# Antibody variants against a Cro/Cl family transcriptional regulator

The target, a Cro/Cl family transcriptional regulator from Pseudomonadaceae: MQSCAIGERLREERERFGWNQEELGQLGGVNRNTQGKYEKGDRSPDAAYLAALAEKGVDVLYVLTGERKPQAPGDISAEETQLVTRYRRMSAEARVTIDSVSEALASFNK

The starting antibody Fv, with heavy (HC) and light (LC) chains each numbered sequentially: VH: EVTLKESGPALVKPTQTLTLTCTFSGFSLTDIRIKVGWIRQPPGKALEWLANINHEDKKFYNPSLKNRLTISKDTSKNQVVLTMTNMDPVDTATYYCARVTKRGLDVWGQGTMVTVSS VL: DIQMTQSPSSLSASVGDRVTITCLASEDVGKDLAWYQQKPGKAPKLLIYAASKLQSGVPSRFSGSGSGTDYTLTISSLQPEDFATYYCQQRATNVLTFGGGTKVEIK

This is the structural model for those sequences.
Amino acid sequence: MQSCAIGERLREERERFGWNQEELGQLGGVNRNTQGKYEKGDRSPDAAYLAALAEKGVDVLYVLTGERKPQAPGDISAEETQLVTRYRRMSAEARVTIDSVSEALASFNK
Amino acid sequence: EVTLKESGPALVKPTQTLTLTCTFSGFSLTDIRIKVGWIRQPPGKALEWLANINHEDKKFYNPSLKNRLTISKDTSKNQVVLTMTNMDPVDTATYYCARVTKRGLDVWGQGTMVTVSS
Amino acid sequence: DIQMTQSPSSLSASVGDRVTITCLASEDVGKDLAWYQQKPGKAPKLLIYAASKLQSGVPSRFSGSGSGTDYTLTISSLQPEDFATYYCQQRATNVLTFGGGTKVEIK
């Protein structure tokens, strides 16, 4: 597993969350110098660091492997994918409405 | 629409304490992704960052000025206050407050000119 | 503290010129670098964030590049409204540092 590739993906995740090097380092229990070495691939992150990052929502599997998993671990149908896509394009107000309607409709089955 | 506005005295005498208030709208310091910061600029000179404060009241200071600066907030009033002690004529500058996000200082106030003179 | 050295401190250019401004950090800043434009009497305006990403509403003639310690702002074809002072800023630490500025003047 390439340390440079891990470091690049770690920086990608940091940018996705809007953290700077010092902030991500603090979340993982390291100083900025160590964080920089991780991002360059000069040093590999240890398990405690990665566990701390995972607790904050970092996709550590992506950092290690380069593969992102869909949030649904089982198969999701094309129909379900389109529903999620439409939901993601909605305003916050429209999402509240859809949440209420879908909850009510799901209750009818039980 | 995000806005910030600085208020405080235009003239301060040497050794006095400067107190500046940043009043903002269009966002809240309860947002975990946002800080408010202070920056100054002496006439004709470069920008100098002074301090930031975040939603958890965590404070960050320019180390060269740390002993002179205090930053605080009142989240309910959408205000951030900067206090700078022992003012000197070299502290004459325009003082800005700004919203700090993941992108940087993405919205600035118009600035307030503070002159330190006897 | 991370020191930011901007060069040149000033330059003269004509409308249509390609302008390049550099910013050197004393330490690797991991692309946590922003560029600001300031016109006389006005507050600075964010142009570029994360070294190379354009802020909303910024014309595409502005671009940023670089990594590690070396960063560049480029204006591909200078326009009359681009005569201003430009500042870089590192954001890799919680102690933010600006460069000394580059004044771009009309030739």
């Amino acid at each position: 597993m390439q340390s440079c590739a891990i470091g690049e993906r770690l920086r990608e995740e940091r940018e996705r969350f809007g953290w700077n090097q010092e902030e991500l380092g603090q979340l993982g229990g390291v100083n900025r110098n160590t964080q920089g070495k991780y991002e360059k691939g000069d040093r590999s992150p240890d398990a405690a660091y990665l566990a701390a990052l995972a607790e904050k929502g970092v996709d550590v599997l992506y950092v290690l492997t380069g593969e992102r998993k869909p949030q649904a671990p089982g198969d999701i149908s094309a129909e379900e994918t389109q529903l999620v896509t439409r939901y993601r394009r909605m305003s916050a107000e429209a999402r509240v409405t859809i949440d209420s309607v879908s909850e009510a409709l799901a209750s009818f089955n039980k | 629409e995000v806005t910030l506005k600085e208020s405080g005295p235009a003239l301060v005498k040497p050794t006095q304490t400067l107190t500046l208030t940043c009043t903002f709208s269009g966002f809240s310091l309860t947002d975990i992704r946002i800080k408010v910061g202070w920056i100054r600029q002496p006439p004709g000179k470069a920008l100098e960052w002074l301090a930031n404060i975040n939603h958890e009241d965590k404070k960050f200071y320019n180390p060269s000025l740390k002993n002179r600066l205090t930053i605080s907030k009142d989240t309910s009033k959408n205000q951030v206050v900067l206090t700078m002690t022992n003012m000197d004529p070299v502290d004459t500058a325009t003082y800005y407050c700004a919203r700090v996000t993941k992108r940087g200082l993405d919205v600035w106030g118009q600035g307030t000119m503070v002159t330190v003179s006897s | 503290d991370i020191q930011m050295t901007q060069s040149p401190s000033s330059l003269s250019a004509s409308v249509g010129d390609r302008v390049t401004i550099t910013c050197l950090a004393s330490e690797d800043v991991g692309k946590d670098l922003a560029w600001y434009q300031q016109k006389p009497g006005k507050a600075p305006k964010l142009l570029i964030y994360a070294a190379s990403k354009l802020q909303s509403g910024v014309p595409s003639r502005f671009s940023g590049s670089g990594s590690g310690t070396d960063y560049t702002l480029t204006i591909s074809s200078l326009q009359p409204e681009d005569f201003a002072t430009y500042y870089c800023q590192q954001r890799a630490t919680n102690v933010l540092t600006f460069g000394g500025g580059t004044k771009v003047e009309i030739k």

All structures and outcomes here are computed predictions, plausible but untested by experiment.

## 1. LC A92N

Problem: LC A92 shares a backbone-to-backbone hydrogen bond with target E22. Would LC A92N leave predicted binding unaffected?

Solution: No, predicted binding rises, and this variant becomes the reference, the design that further swaps build on and are compared with. Asparagine keeps that bond, rests against target Q21 and hydrogen bonds to Q21 and R32. These gains probably outweigh a lost bond between the LC R91 backbone and target N20.

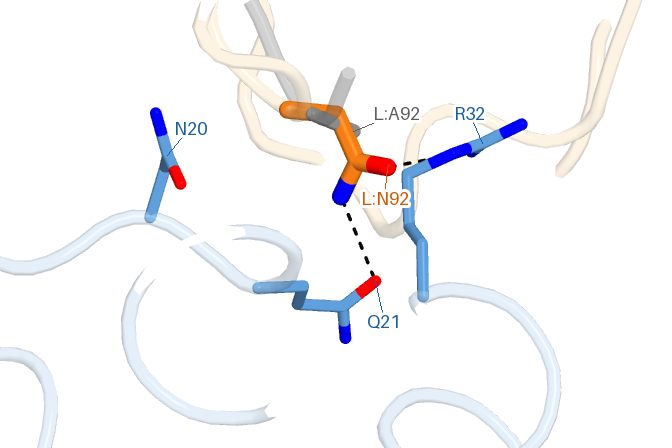
LC A92N, with the old side chain gray, the new one orange, and target N20, Q21 and R32 blue. These views use one predicted model apiece and draw its polar contacts as dashes; only those that persist from model to model count as bonds in the text.

## 2. HC F60R

Problem: HC F60, in CDR-H2, only grazes target E23. Would HC F60R strengthen the modelled grip?

Solution: No, predicted binding stays roughly where it was, and the reference stands. Arginine merely brushes target E23 and Q26, forming no salt bridge.

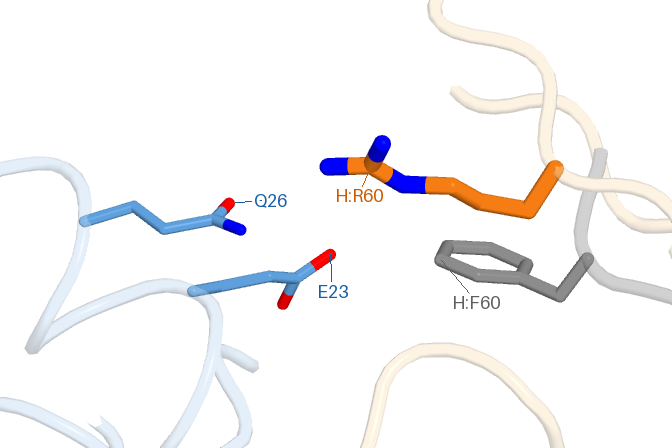
HC F60R beside target E23 and Q26.

## 3. HC F60L

Problem: Is HC F60L, which shrinks the side chain grazing target E23, an upgrade over the reference?

Solution: No, it is a predicted sideways move and is not kept. Leucine makes no lasting target contact, suggesting that the ring contributes little here.

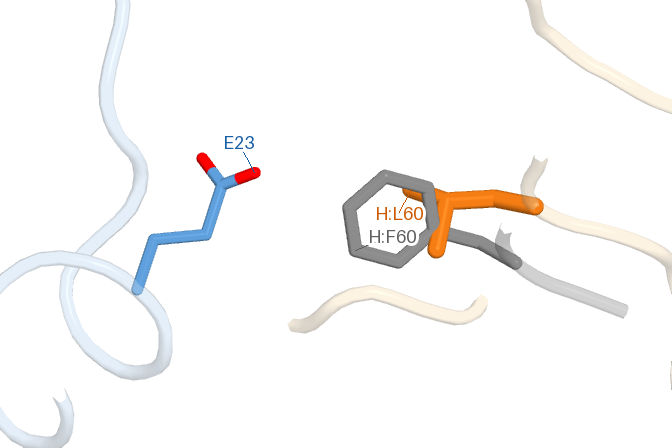
HC F60L near target E23.

## 4. LC T93S

Problem: LC T93, in CDR-L3, leans on target R32 and hydrogen bonds through its backbone to target N20. Would LC T93S leave predicted binding unaffected?

Solution: Yes, essentially, so threonine stays. Serine keeps the backbone bond but loses the packing, which appears dispensable.

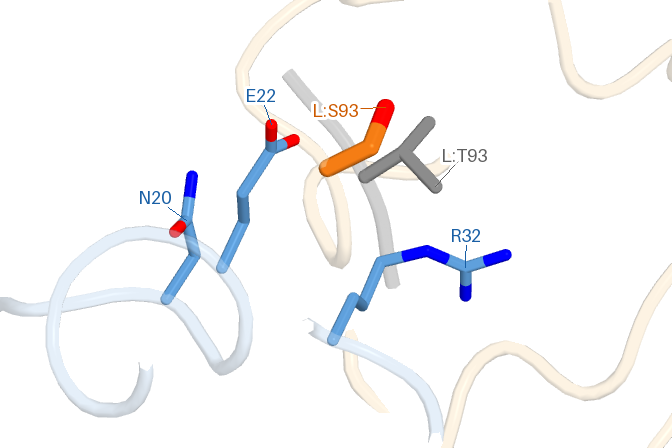
LC T93S with target N20, E22 and R32.

## 5. LC G30Y

Problem: LC G30, in CDR-L1, has only faint contact with target Q21. Would LC G30Y strengthen the modelled grip?

Solution: Yes, predicted binding strengthens greatly, making this the reference. Tyrosine lies against target Q21, N33, G36 and K40 and hydrogen bonds to N33, probably covering helical surface that glycine cannot reach.

Elsewhere, HC K35 bonds to the target G18 backbone, while target E23 gains a salt bridge from HC K58 and packing from HC F60. The salt bridges from LC D28 to target K40 and LC D32 to target R14 disappear, as does LC N92's packing against target Q21.

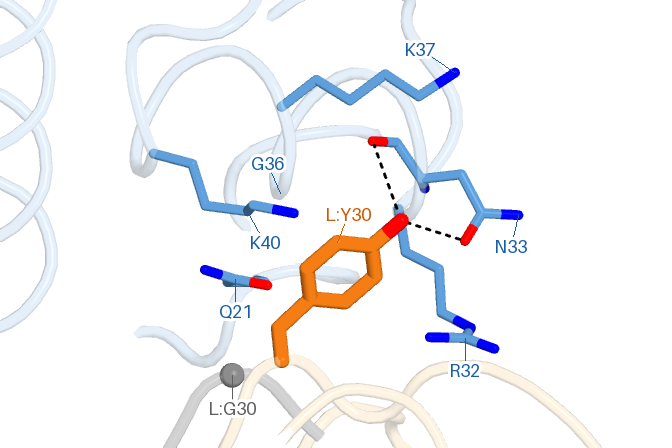
LC G30Y among target Q21, R32, N33, G36, K37 and K40.

## 6. HC F60H

Problem: HC F60 now rests against target E23. Is HC F60H an upgrade?

Solution: No, predicted binding is about level, and phenylalanine stays. Histidine's ring packs similarly, which may suffice, although the bonds from HC K35 to target G18 and HC K58 to target E23 are lost.

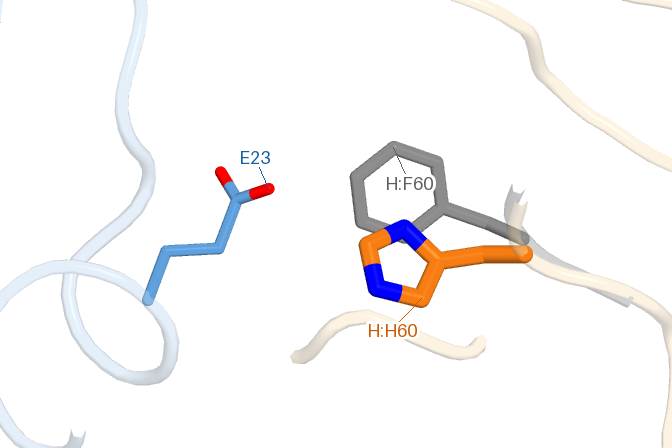
HC F60H beside target E23.

## 7. LC R91Y

Problem: LC R91, in CDR-L3, just brushes target N20. Is it true that LC R91Y would leave predicted binding unaffected?

Solution: No, predicted binding rises, and the swap joins the reference. Tyrosine also just brushes target N20, so its own contacts do not explain the gain. Neighbouring LC N92 again packs against target Q21, perhaps reflecting a better-seated loop.

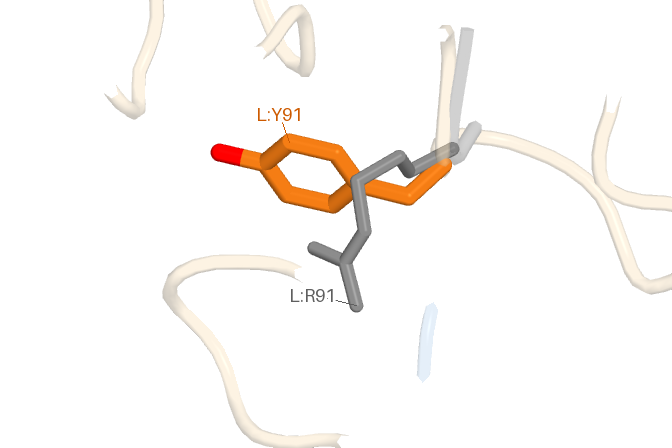
LC R91Y, with no target residue close enough to draw.

## 8. LC D32Y

Problem: LC D32, in CDR-L1, lightly touches target R14 and Q21. Would LC D32Y tighten the modelled grip?

Solution: No, the predicted grip weakens sharply, and the swap is dropped. The binder can no longer be placed reliably on the target. Added bulk or the loss of negative charge near target R14 could be responsible.

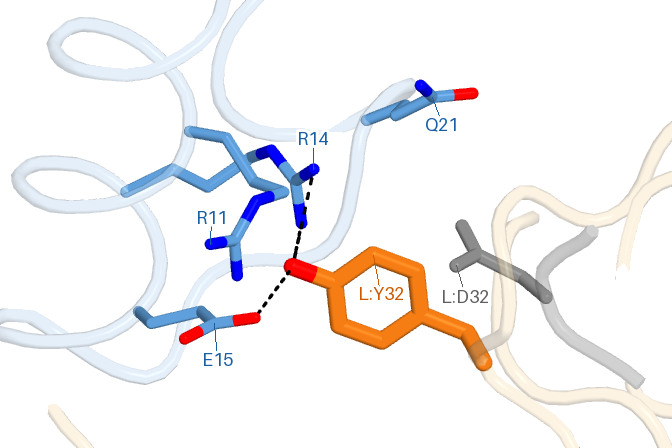
LC D32Y with target R11, R14, E15 and Q21.

## 9. LC D32N

Problem: LC D32N puts a similarly sized, neutral amide where aspartate skims target R14 and Q21. Is it an upgrade?

Solution: No, it is a large predicted downgrade, again without a reliable bound structure, so aspartate stays. Both replacements remove the charge, suggesting that attraction to nearby target arginines matters more than the faint contacts imply.

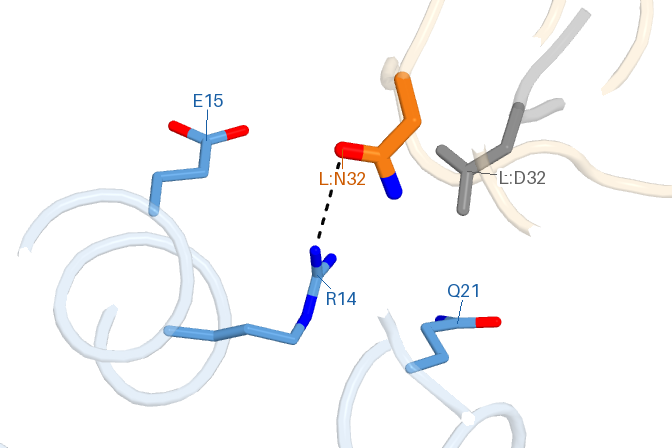
LC D32N with target R14, E15 and Q21.

## 10. HC L105F

Problem: HC L105, in CDR-H3, has no consistent contact with the target. Would HC L105F leave predicted binding unaffected?

Solution: Yes, essentially, and the reference stands. Phenylalanine does not engage the target either. A salt bridge appears between LC D32 and target R11 without evident benefit.

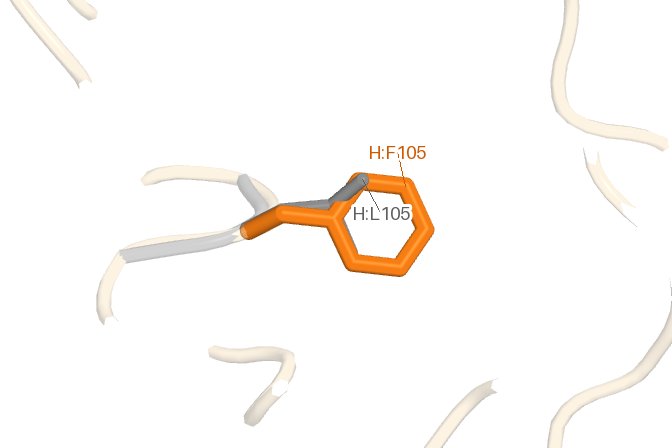
HC L105F, with the old binder overlaid on the new pose and no target residue near enough to draw.

## 11. LC N94R

Problem: LC N94, in CDR-L3, hydrogen bonds to target N20 and holds target E22 through packing and a backbone bond. Would LC N94R strengthen the modelled grip?

Solution: No, predicted binding is far weaker, so asparagine stays. Arginine adds a salt bridge to target E22, packing against E23 and a hydrogen bond to Q26. These apparently cannot offset losing the bond to target N20 and the bridge from HC K58 to target E23.

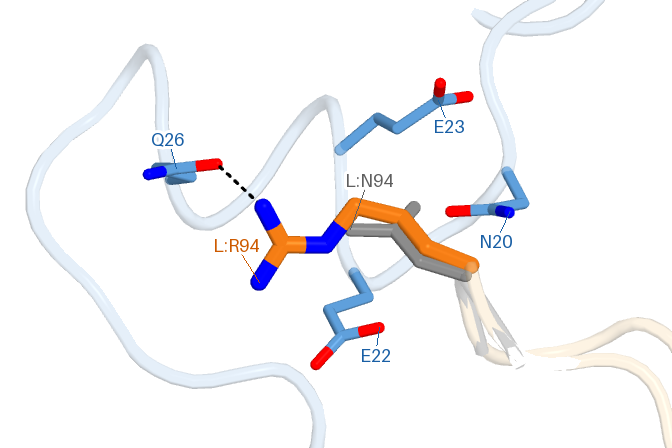
LC N94R among target N20, E22, E23 and Q26.

## 12. LC N92D

Problem: LC N92 rests on target Q21 and hydrogen bonds to Q21, R32 and the E22 backbone. Is LC N92D an upgrade?

Solution: No, it is a steep predicted downgrade and is discarded. Aspartate forms a salt bridge with target R32 and has packing and a backbone bond with Q21, but loses the side-chain bond to Q21 and the backbone bond to E22. LC Y30 also lets go of target N33, and HC K58 of target E23. The site probably needs the amide's hydrogen bond donor, which aspartate lacks.

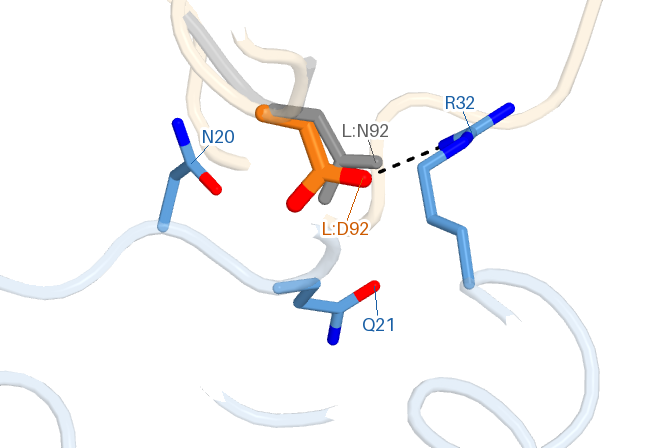
LC N92D with target N20, Q21 and R32, the old binder overlaid on the new pose.

## 13. LC N94H

Problem: LC N94H replaces the amide contacting target N20 and E22 with a polar ring. Would it leave predicted binding unaffected?

Solution: No, predicted binding drops sharply, and the reference stands. Histidine keeps the contacts with target E22 and leans on E23, which loses its packing with HC F60. The missing bond to target N20 is again a likely cause.

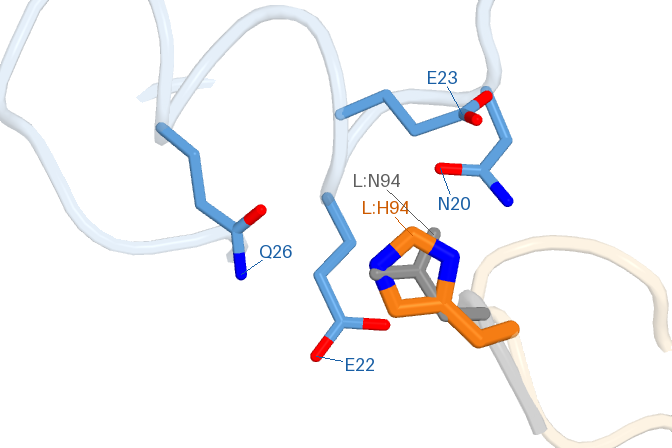
LC N94H among target N20, E22, E23 and Q26.

## 14. LC T93Y

Problem: LC T93 still touches target R32 and bonds through its backbone to target N20. Would LC T93Y strengthen the modelled grip?

Solution: No, the predicted grip is much weaker, so threonine stays. Tyrosine keeps both contacts and also reaches target E22. Its bulk may shift the binder: despite new contacts elsewhere, HC K58 loses its bridge to target E23 and LC Y30 its packing against target N33.

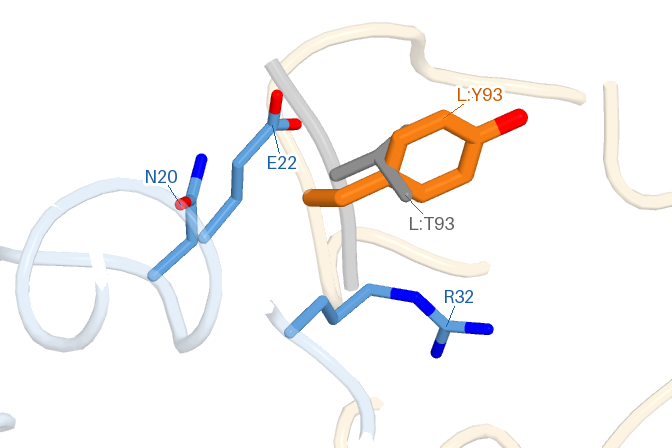
LC T93Y with target N20, E22 and R32.

## 15. HC K35Y

Problem: HC K35, in CDR-H1, forms a salt bridge with target E23 and a hydrogen bond to the target G18 backbone. Is HC K35Y an upgrade?

Solution: No, it is a major predicted downgrade and is not kept. Tyrosine only grazes those residues, probably because a neutral ring cannot stand in for lysine's charged tip.

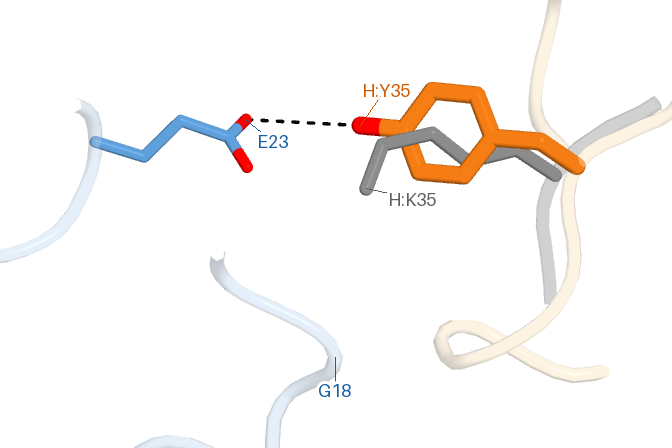
HC K35Y beside target G18 and E23.

## 16. LC N94Y

Problem: LC N94Y puts a large aromatic side chain where asparagine engages target N20 and E22. Would predicted binding be unaffected?

Solution: No, predicted binding falls steeply, and asparagine stays. Tyrosine lies against target E22, E23 and Q26 and hydrogen bonds to Q26, while HC K58 loses its bridge to target E23. Like arginine and histidine, it adds bulk and gives up the bond to target N20, and either could explain the drop.

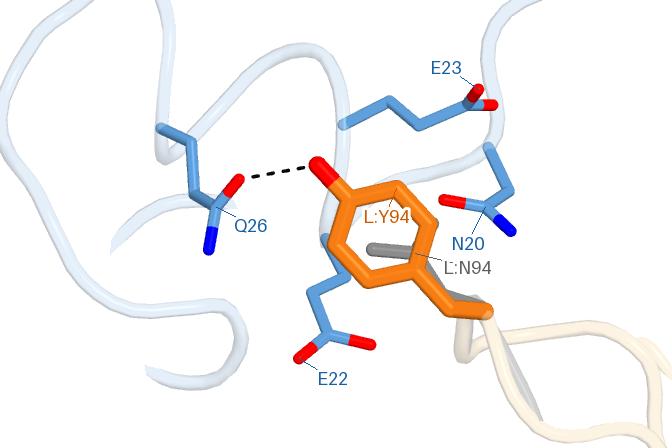
LC N94Y with target N20, E22, E23 and Q26, the old binder overlaid on the new pose.

## 17. HC K35S

Problem: HC K35S puts a small polar residue in place of the lysine bonded to target G18 and E23. Would it strengthen the modelled grip?

Solution: No, predicted binding weakens greatly, and lysine stays. Serine holds no stable target contact. With both large and small neutral replacements faring poorly, charge and reach seem to be what count.

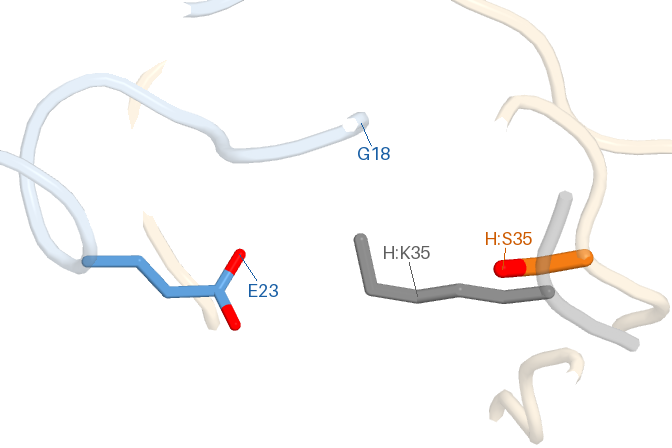
HC K35S near target G18 and E23.

## What does this target want from a binder?

The best design carries LC G30Y + LC R91Y + LC A92N and is predicted to bind far better than the start, with moderate confidence in its interface: VH: EVTLKESGPALVKPTQTLTLTCTFSGFSLTDIRIKVGWIRQPPGKALEWLANINHEDKKFYNPSLKNRLTISKDTSKNQVVLTMTNMDPVDTATYYCARVTKRGLDVWGQGTMVTVSS VL: DIQMTQSPSSLSASVGDRVTITCLASEDVYKDLAWYQQKPGKAPKLLIYAASKLQSGVPSRFSGSGSGTDYTLTISSLQPEDFATYYCQQYNTNVLTFGGGTKVEIK

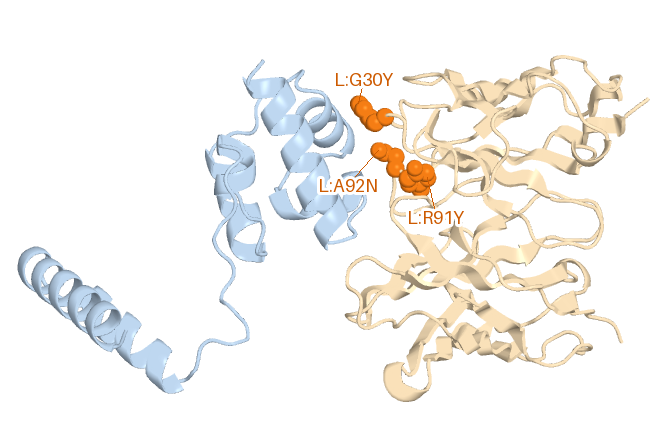
The whole final complex, with the target pale blue, the binder pale orange and side chains that differ from the start as orange spheres.

The predictions favor precise hydrogen bonding from CDR-L3, with asparagine at LC 92 for target Q21 and R32 and at LC 94 for target N20. Between them, LC 93 suits a small threonine or serine. Tyrosine is favored at LC 30, against target N33, G36 and K40, and at LC 91, where its benefit seems indirect.

They also favor complementary charges: lysine at HC 35 for target E23, and aspartate at LC 32 near target R14. HC 60 and HC 105 tolerate the swaps tried without gaining from them.

The changes to avoid are neutralizing HC 35 or LC 32, putting an acid at LC 92, and enlarging LC 93 or LC 94. Even where such swaps add contacts, predicted binding falls sharply.